# Designing a minibinder against a Salinisphaera amidohydrolase-related protein

The target is an amidohydrolase-related domain-containing protein from Salinisphaera japonica, and the sequence used may cover just one of its domains. The binder is an 80-residue miniprotein.

Target sequence: MDRSGITRACVFPPLMADYHTANLELRDWALDNEPRALVFARLGGADGPRPVRRFWQARQALGARLKGVAASVPDLEGFAGVKMIPHLSGLPDTETMTAINAAELPVLIHAGAHSTPSWIEKTVLPRLRGPVILAHLGAYPTEAGLLTDAVDLARRNARVYLDTSGVWVSEFLRYAAQRVPGKMLFGSDAPLAHPDVAWLQLASAIRCDKTLETIGWTNAAALFNLPGQFDR

Starting binder: MKLKLEEKKGEDWKLIVALDEENNDIGNLVIQNVDGEKTPWIAVIVINSKLIKQEFFTDKSKIEEAKKLFKKLVKELEKQ

Predicted complex (target, then binder):
Amino acid sequence: MDRSGITRACVFPPLMADYHTANLELRDWALDNEPRALVFARLGGADGPRPVRRFWQARQALGARLKGVAASVPDLEGFAGVKMIPHLSGLPDTETMTAINAAELPVLIHAGAHSTPSWIEKTVLPRLRGPVILAHLGAYPTEAGLLTDAVDLARRNARVYLDTSGVWVSEFLRYAAQRVPGKMLFGSDAPLAHPDVAWLQLASAIRCDKTLETIGWTNAAALFNLPGQFDR
Amino acid sequence: MKLKLEEKKGEDWKLIVALDEENNDIGNLVIQNVDGEKTPWIAVIVINSKLIKQEFFTDKSKIEEAKKLFKKLVKELEKQ
């Protein structure tokens, strides 16, 4: 693994009022500027933060009628997956969930104290057919009980994966890697965390090159059908 | 217990890890610049699987304060 070791990265828009436009702009930018990026569409119950959502829903519906654009169903073509942050942006409506499932896209979902592994299992997983990735090992910010719940969920559910983003506690990384190495995906939560530091923390916790390659590459390559990774 | 410190750094980050005799990561200090934030730096200290500090700052003297705190906590852990 070279210094960064990063050949592909998942990217998605930050918190903002209009994710529809931001998703498309990021996708189009990445096509021209960073072909290694796997662009995720950030989706929720409505565009933007919860306090503004009711206002923008009404304006968006009017705009769609005037322009002939459906306000609630995003165009998912060209996206590698979907990002959800339920406590900030809510959950997508039924039509959007249907579109996600039709596109067979993996879903990366914030998981921790505000959207627990148990809540995701009961509320979110039944609405999705594809892979679901619990961000932060399901333990955001540093909840050991949530970690064990997330690892158990990933172990017993074929569709559930975990990412390492924002995980500062090496014991958490080690705990998960010892139990579900085939379900873990490397993440840094950039720009909030430097990718080189995140990788070194993982490497320090695991100290096994085969496991690091699995977490840093092999699992993601299989999940996203990356070229040259699948030969049997 | 006997602990050793392992340090790595890049242009805008530093990682110090406290390792036991079996090379298990018992604690770590992360200092890094955070792009696009109002506060350009973050310090994170973890000791014995417990988050001790997570602070954003602009005053670079806080980097040395965080290093001193981490080394103090490591020495305290060695006495246990």

The site combines helical target residues (S170, E171, F172, R174, D196, V197, L200, Q201, S204 and A205) with loop residues (T142, W168, V169, P191, L192, A193, H194 and R207). Every structure here, like every gain, loss or tie, is a computed estimate and not a measurement.

In each round, a script makes one or more substitutions in the parent sequence, meaning the best design so far. The starting binder cannot be placed on the target with confidence.

## The binder's strands and connecting loops

Round 1. What do V34P, in a binder loop, and V44F, in strand 4, do together?

Result: Predicted affinity falls, and the starting sequence remains the parent. Proline restricts the backbone, while phenylalanine needs more room than valine. Neither design has a reliable pose, so contacts cannot explain the loss.

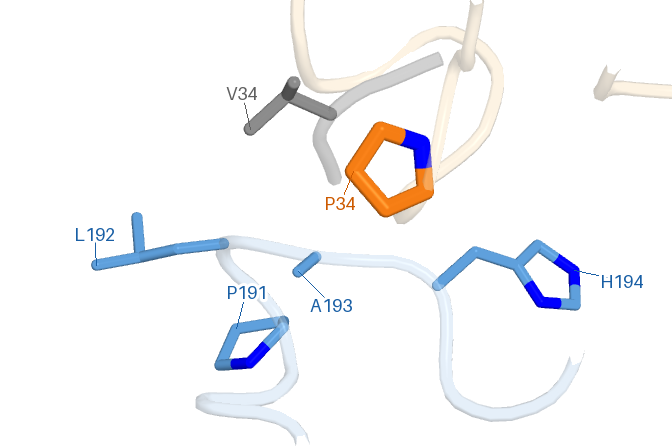
V34P is shown near target P191, L192, A193 and H194, with the old side chain gray, the new one orange and the target's residues blue. These views use one predicted model apiece and draw its polar contacts as dashes; the discussion ignores those that don't recur across predictions.

Round 2. How does the binder respond to E6M and K8N, both in strand 1?

Result: The modelled interaction gets weaker, so both are dropped. Each replaces a charged side chain with a neutral one, but with the placement still uncertain, neither can be tied to a target contact.

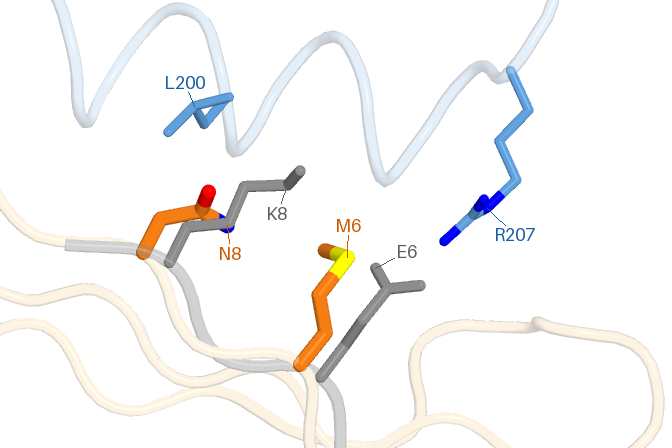
Binder substitutions K8N and E6M appear with target L200 and R207.

Round 3. What happens with K8A in strand 1 and N28A in strand 3?

Result: The pair lowers predicted affinity and is discarded. Alanine removes lysine's long, charged chain and asparagine's hydrogen-bonding amide. No dependable pose shows which removal matters.

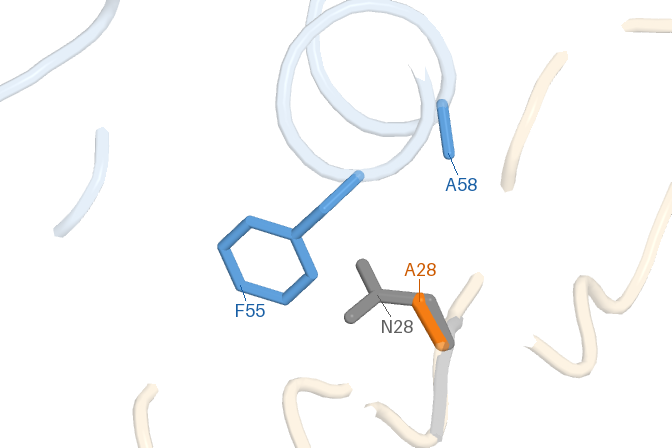
N28A is drawn with target F55 and A58, the old binder overlaid on the new pose.

Round 4. Does the loop substitution D35N make a difference?

Result: Predicted affinity holds about steady, and the parent sequence is retained. Asparagine keeps aspartate's approximate shape without its charge. The binder's position remains unresolved, so this says little about what the target prefers.

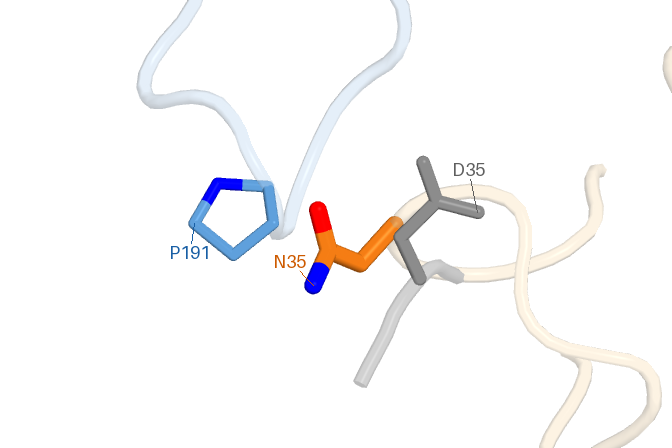
The close-up shows D35N and target P191.

Round 5. What does K8M do on its own?

Result: It weakens the modelled interaction and is not kept. Methionine is long and flexible like lysine, but uncharged. Every replacement of binder K8 so far belongs to a weaker design, which may mean lysine is useful here. Only this round isolates the position, however, and none gives a trustworthy pose.

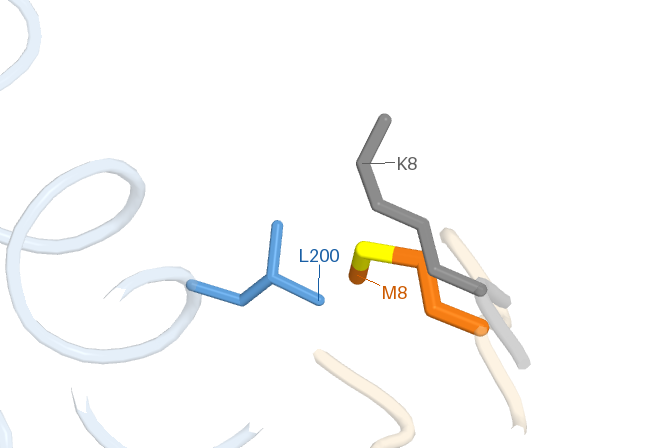
K8M is shown alongside target L200.

Round 6. How does V34Y fare in the binder loop?

Result: The modelled interaction is essentially unchanged, and the parent sequence stands. Tyrosine offers a broad ring and a hydroxyl in place of a small branched side chain, but the binder still finds no convincing placement.

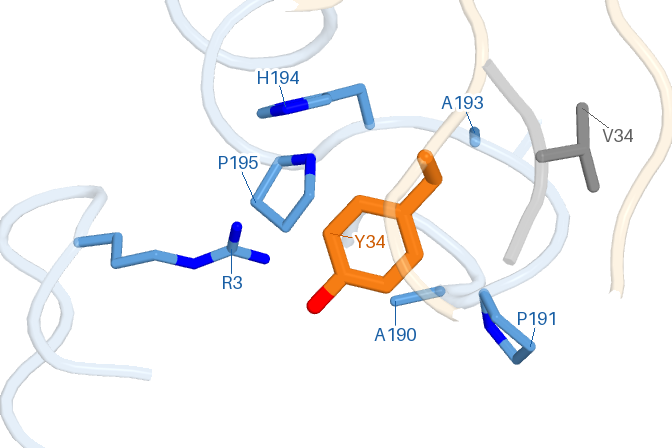
With the old binder overlaid on the new pose, V34Y appears near target R3, P191, A193 and H194.

Round 7. What follows from V17F in strand 2, D25E in a loop and V44E in strand 4?

Result: Predicted affinity falls, and the set is rejected. It adds an aromatic ring, lengthens an acidic side chain and puts a charge in place of a hydrophobic residue. Without a reliable pose, the cause stays open.

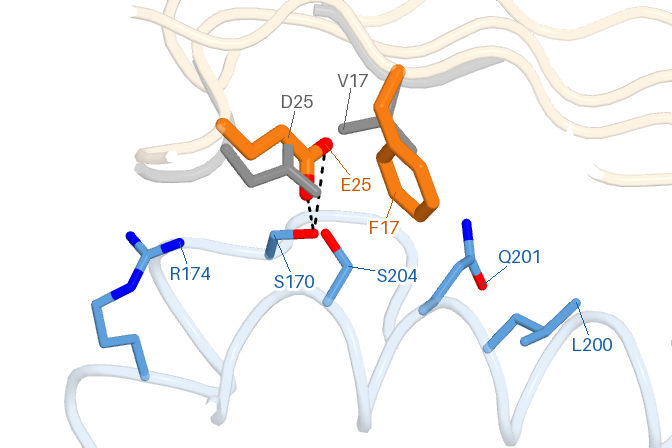
D25E and V17F are drawn with target S170, R174, L200, Q201 and S204.

Round 8. What is the effect of L15A in strand 2 with V30F in strand 3?

Result: A weaker modelled interaction leaves the parent sequence in place. One hydrophobic side chain shrinks while another grows, and the uncertain placement gives no way to judge how either fits the target.

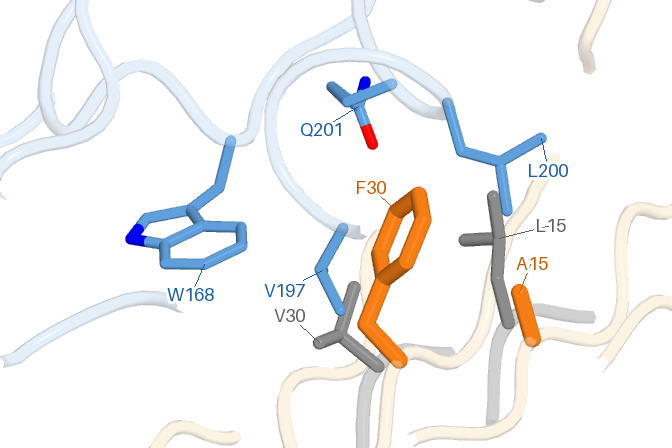
V30F and L15A appear with target W168, V197, L200 and Q201.

Round 9. How do D25S in a loop and Q32I in strand 3 affect the binder?

Result: Predicted affinity drops, so neither is carried forward. Serine gives up aspartate's charge, and isoleucine lacks glutamine's ability to form side-chain hydrogen bonds. Either could matter, but there is no credible pose to consult.

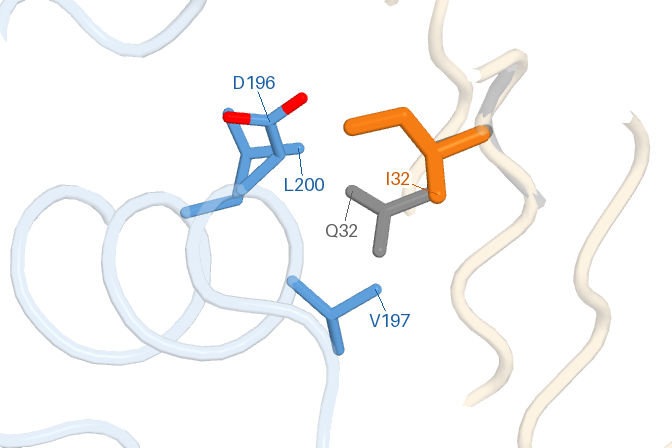
Q32I is shown with target D196, V197 and L200, the old binder overlaid on the new pose.

## Around target S204, R207 and the neighboring loops

Round 10. What does V17L do in strand 2?

Result: The modelled interaction gets stronger, and this variant becomes the parent sequence. The binder now has an interpretable pose, in which L17 just grazes target S204. Leucine reaches farther than valine while staying nonpolar, which may suit the approach to this small helical residue. So light a contact is unlikely to explain the whole gain. Phenylalanine at this position came with other substitutions in round 7, so the preferred size remains uncertain.

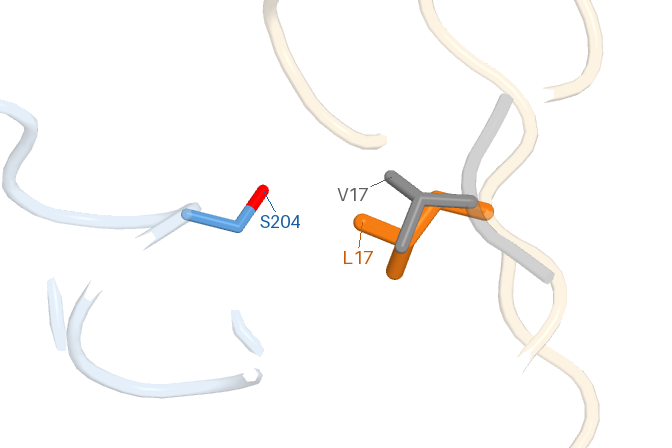
V17L is drawn beside target S204.

Round 11. What comes of pairing E37I in a loop with K60E in helix 1?

Result: Predicted affinity rises, and both join the parent sequence. Binder position 37 only brushes target L192 before and after, while position 60 has no persistent target contact in either form. Elsewhere, binder N24 gains a hydrogen bond to target R207. Binder D25 gains one to target S204 but loses its packing against S170.

Isoleucine is a more natural neighbor for leucine than glutamate is, yet the contact changes lie away from the substituted residues. The benefit may be indirect, and neither substitution can be credited alone.

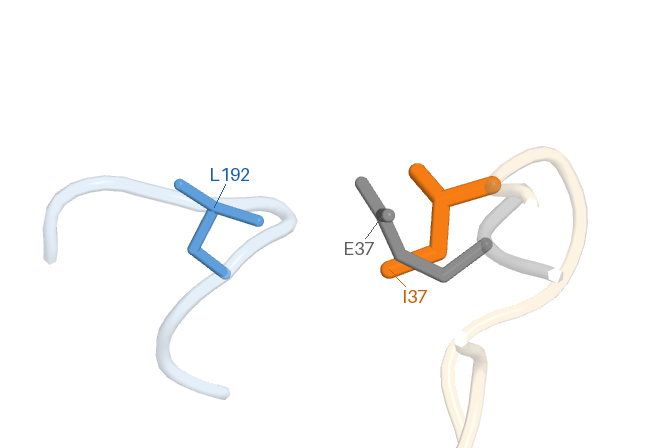
The close-up shows E37I with target L192.

Round 12. How does the design fare with L19F in strand 2, V46T in strand 4 and S49A in a loop?

Result: Together they strengthen the modelled interaction, and all are adopted. Binder L19 had no lasting target contact, whereas F19 packs against target R207, whose long side chain can accommodate an aromatic neighbor. T46, similar in shape to valine, keeps the packing against target W168 and V169. A49 still rests against target E171 and hydrogen-bonds to it through the backbone, so serine's hydroxyl appears dispensable.

Binder L17 now packs against target S204. Binder D25 regains its packing on S170 and trades a salt bridge with target R174 for a backbone hydrogen bond. Binder E22 and N24 lose their hydrogen bonds to R207. The added packing may outweigh the lost polar contacts, though the substitutions' separate contributions are unknown.

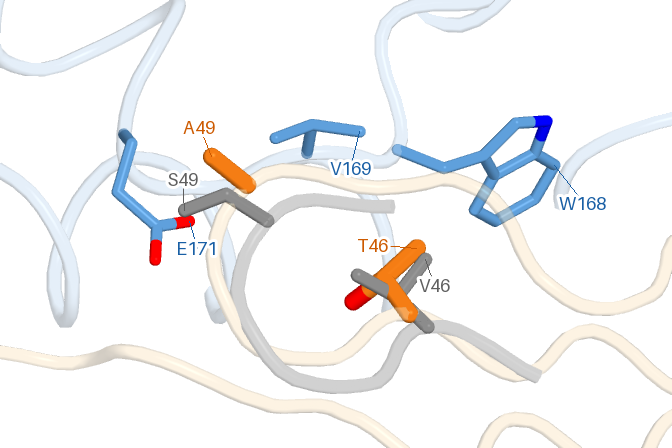
S49A and V46T appear with target W168, V169 and E171.

## Target W168 and the edges of the interface

Round 13. What happens when K14E in strand 2 accompanies I42L in strand 4?

Result: Predicted affinity climbs, giving a new parent sequence with both. Binder position 14 makes no consistent target contact with either charge. I42 only skimmed target L192, but L42 packs against target W168. Moving the branch point outward may help the side chain meet tryptophan's broad ring.

Binder D12 also gains a hydrogen bond to target H194, while binder L15 and V34 lose packing against target Q201 and P191, respectively. The W168 contact is a plausible contributor, but the gain belongs to the pair.

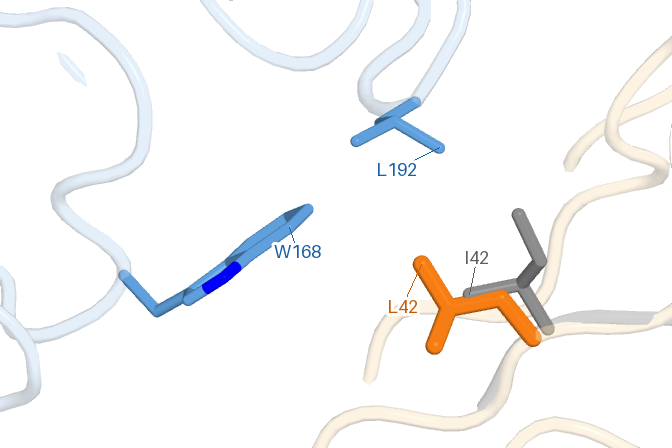
I42L is shown with target W168 and L192.

Round 14. What do D35Y in a loop and V44M in strand 4 do together?

Result: The modelled interaction becomes far weaker, and the pair is discarded. In the parent sequence, binder V44 packs against target W168 and D35 has no stable target contact. The variant can no longer be placed reliably at all.

Valine's compact shape may fit against W168 better than a longer methionine. The weaker designs containing V44F and V44E are consistent with that idea, but position 44 is never changed alone, and the bulky Y35 could also be responsible.

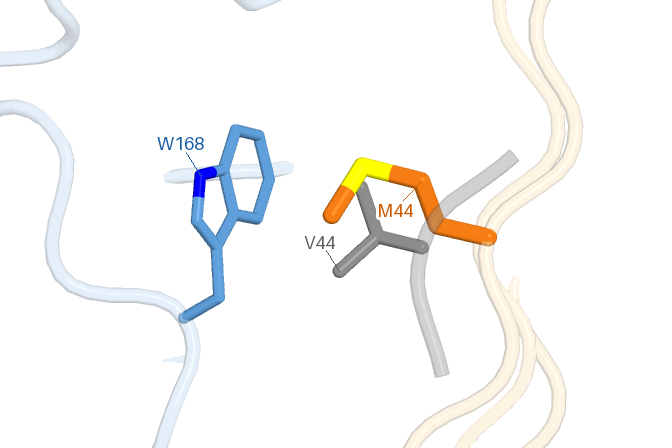
V44M is drawn next to target W168.

Round 15. How does the loop substitution N23D affect the design?

Result: Predicted affinity barely moves, so the parent sequence keeps N23. That residue makes a backbone hydrogen bond with target R207, whereas D23 has only a glancing contact. A negative charge near arginine might seem attractive, but no salt bridge appears, suggesting that proximity is not enough without suitable geometry.

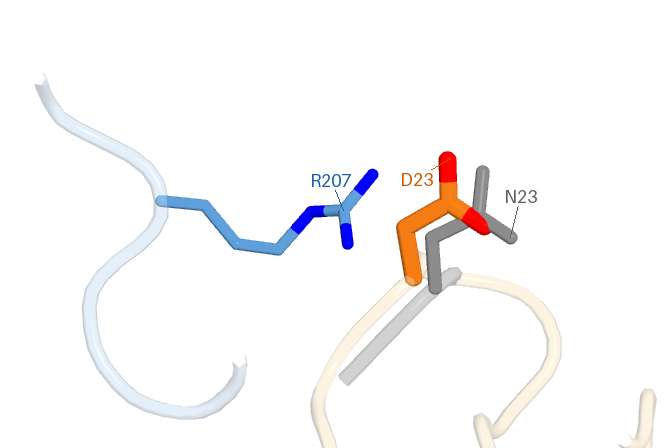
N23D appears with target R207.

Round 16. What is the effect of A18L in strand 2?

Result: The modelled interaction gets stronger, and L18 enters the parent sequence. Neither alanine nor leucine here keeps up a target contact. However, binder N28 switches its hydrogen bond from target S170 to the backbone of target W168. The larger side chain may improve packing within the binder and adjust how its strands meet the target, though the contacts do not establish this.

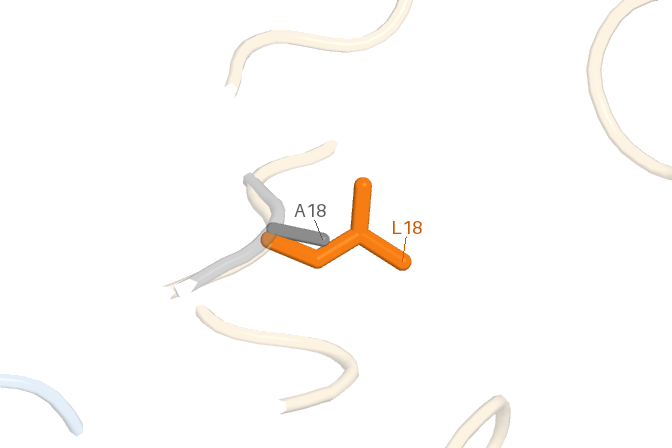
A18L is shown with no target residue close enough to be drawn.

Round 17. What does N28M do in strand 3?

Result: Predicted affinity falls, and N28 stays. Methionine packs against target W168 and Q201, but gives up asparagine's hydrogen bond to the W168 backbone. The extra packing apparently fails to compensate, suggesting that this spot needs a polar partner. Alanine in round 3 cannot make that bond either, although that paired test without a reliable pose is weak evidence.

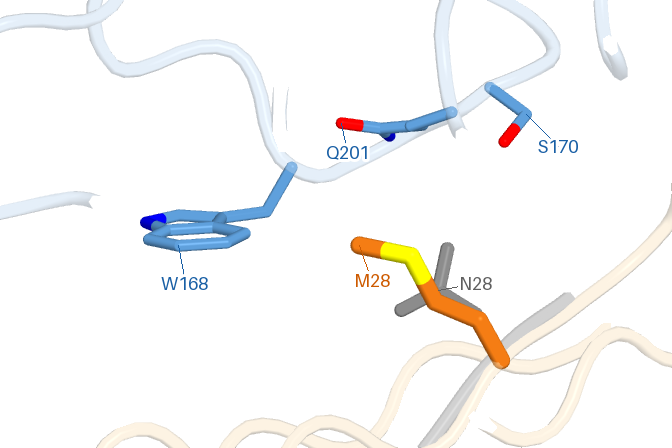
N28M is drawn with target W168, S170 and Q201.

## The whole interface

The best design comes from round 16 and carries K14E, V17L, A18L, L19F, E37I, I42L, V46T, S49A and K60E. Its predicted affinity is far higher than that of the starting binder, and its interface is modelled with confidence.

Final binder: MKLKLEEKKGEDWELILLFDEENNDIGNLVIQNVDGIKTPWLAVITINAKLIKQEFFTDESKIEEAKKLFKKLVKELEKQ

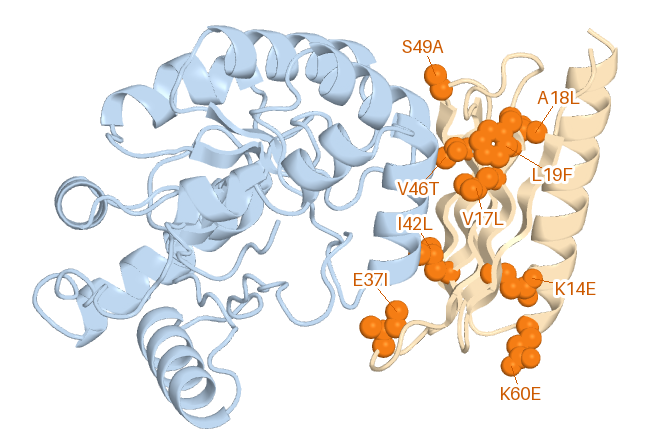
The whole final complex shows the target in pale blue and the binder in pale orange, with side chains that differ from the start as orange spheres.

What does this target want from a binder? The predictions favor small to medium side chains around target W168, supplied by binder V30, L42, V44 and T46. V30 also meets target V197, and T46 meets V169. Along the target's helix, binder K8, W13 and L15 cover L200, with W13's large ring extending over H194, D196 and V197, while L17 rests against S204. At the margins, binder V34 packs against target L192 and binder L51 against target T142.

The models also favor well-placed polar groups. Binder N28 hydrogen-bonds to the backbone of target W168, and binder Q32 to the backbone of target L192 and H194. Binder D25 bonds to target S170 and S204. Backbone hydrogen bonds link binder N23, D25 and A49 to target R207, R174 and E171, respectively. Many of these positions are never varied alone, so their roles are inferred from the pose.

The predictions argue against trading N28's amide for hydrophobic bulk, against combining D35Y with V44M and, more tentatively, against replacing K8. They show no benefit from an acid at binder position 23. They do favor leucine at positions 17 and 18, the latter showing that a residue can improve the modelled interaction without steadily touching the target.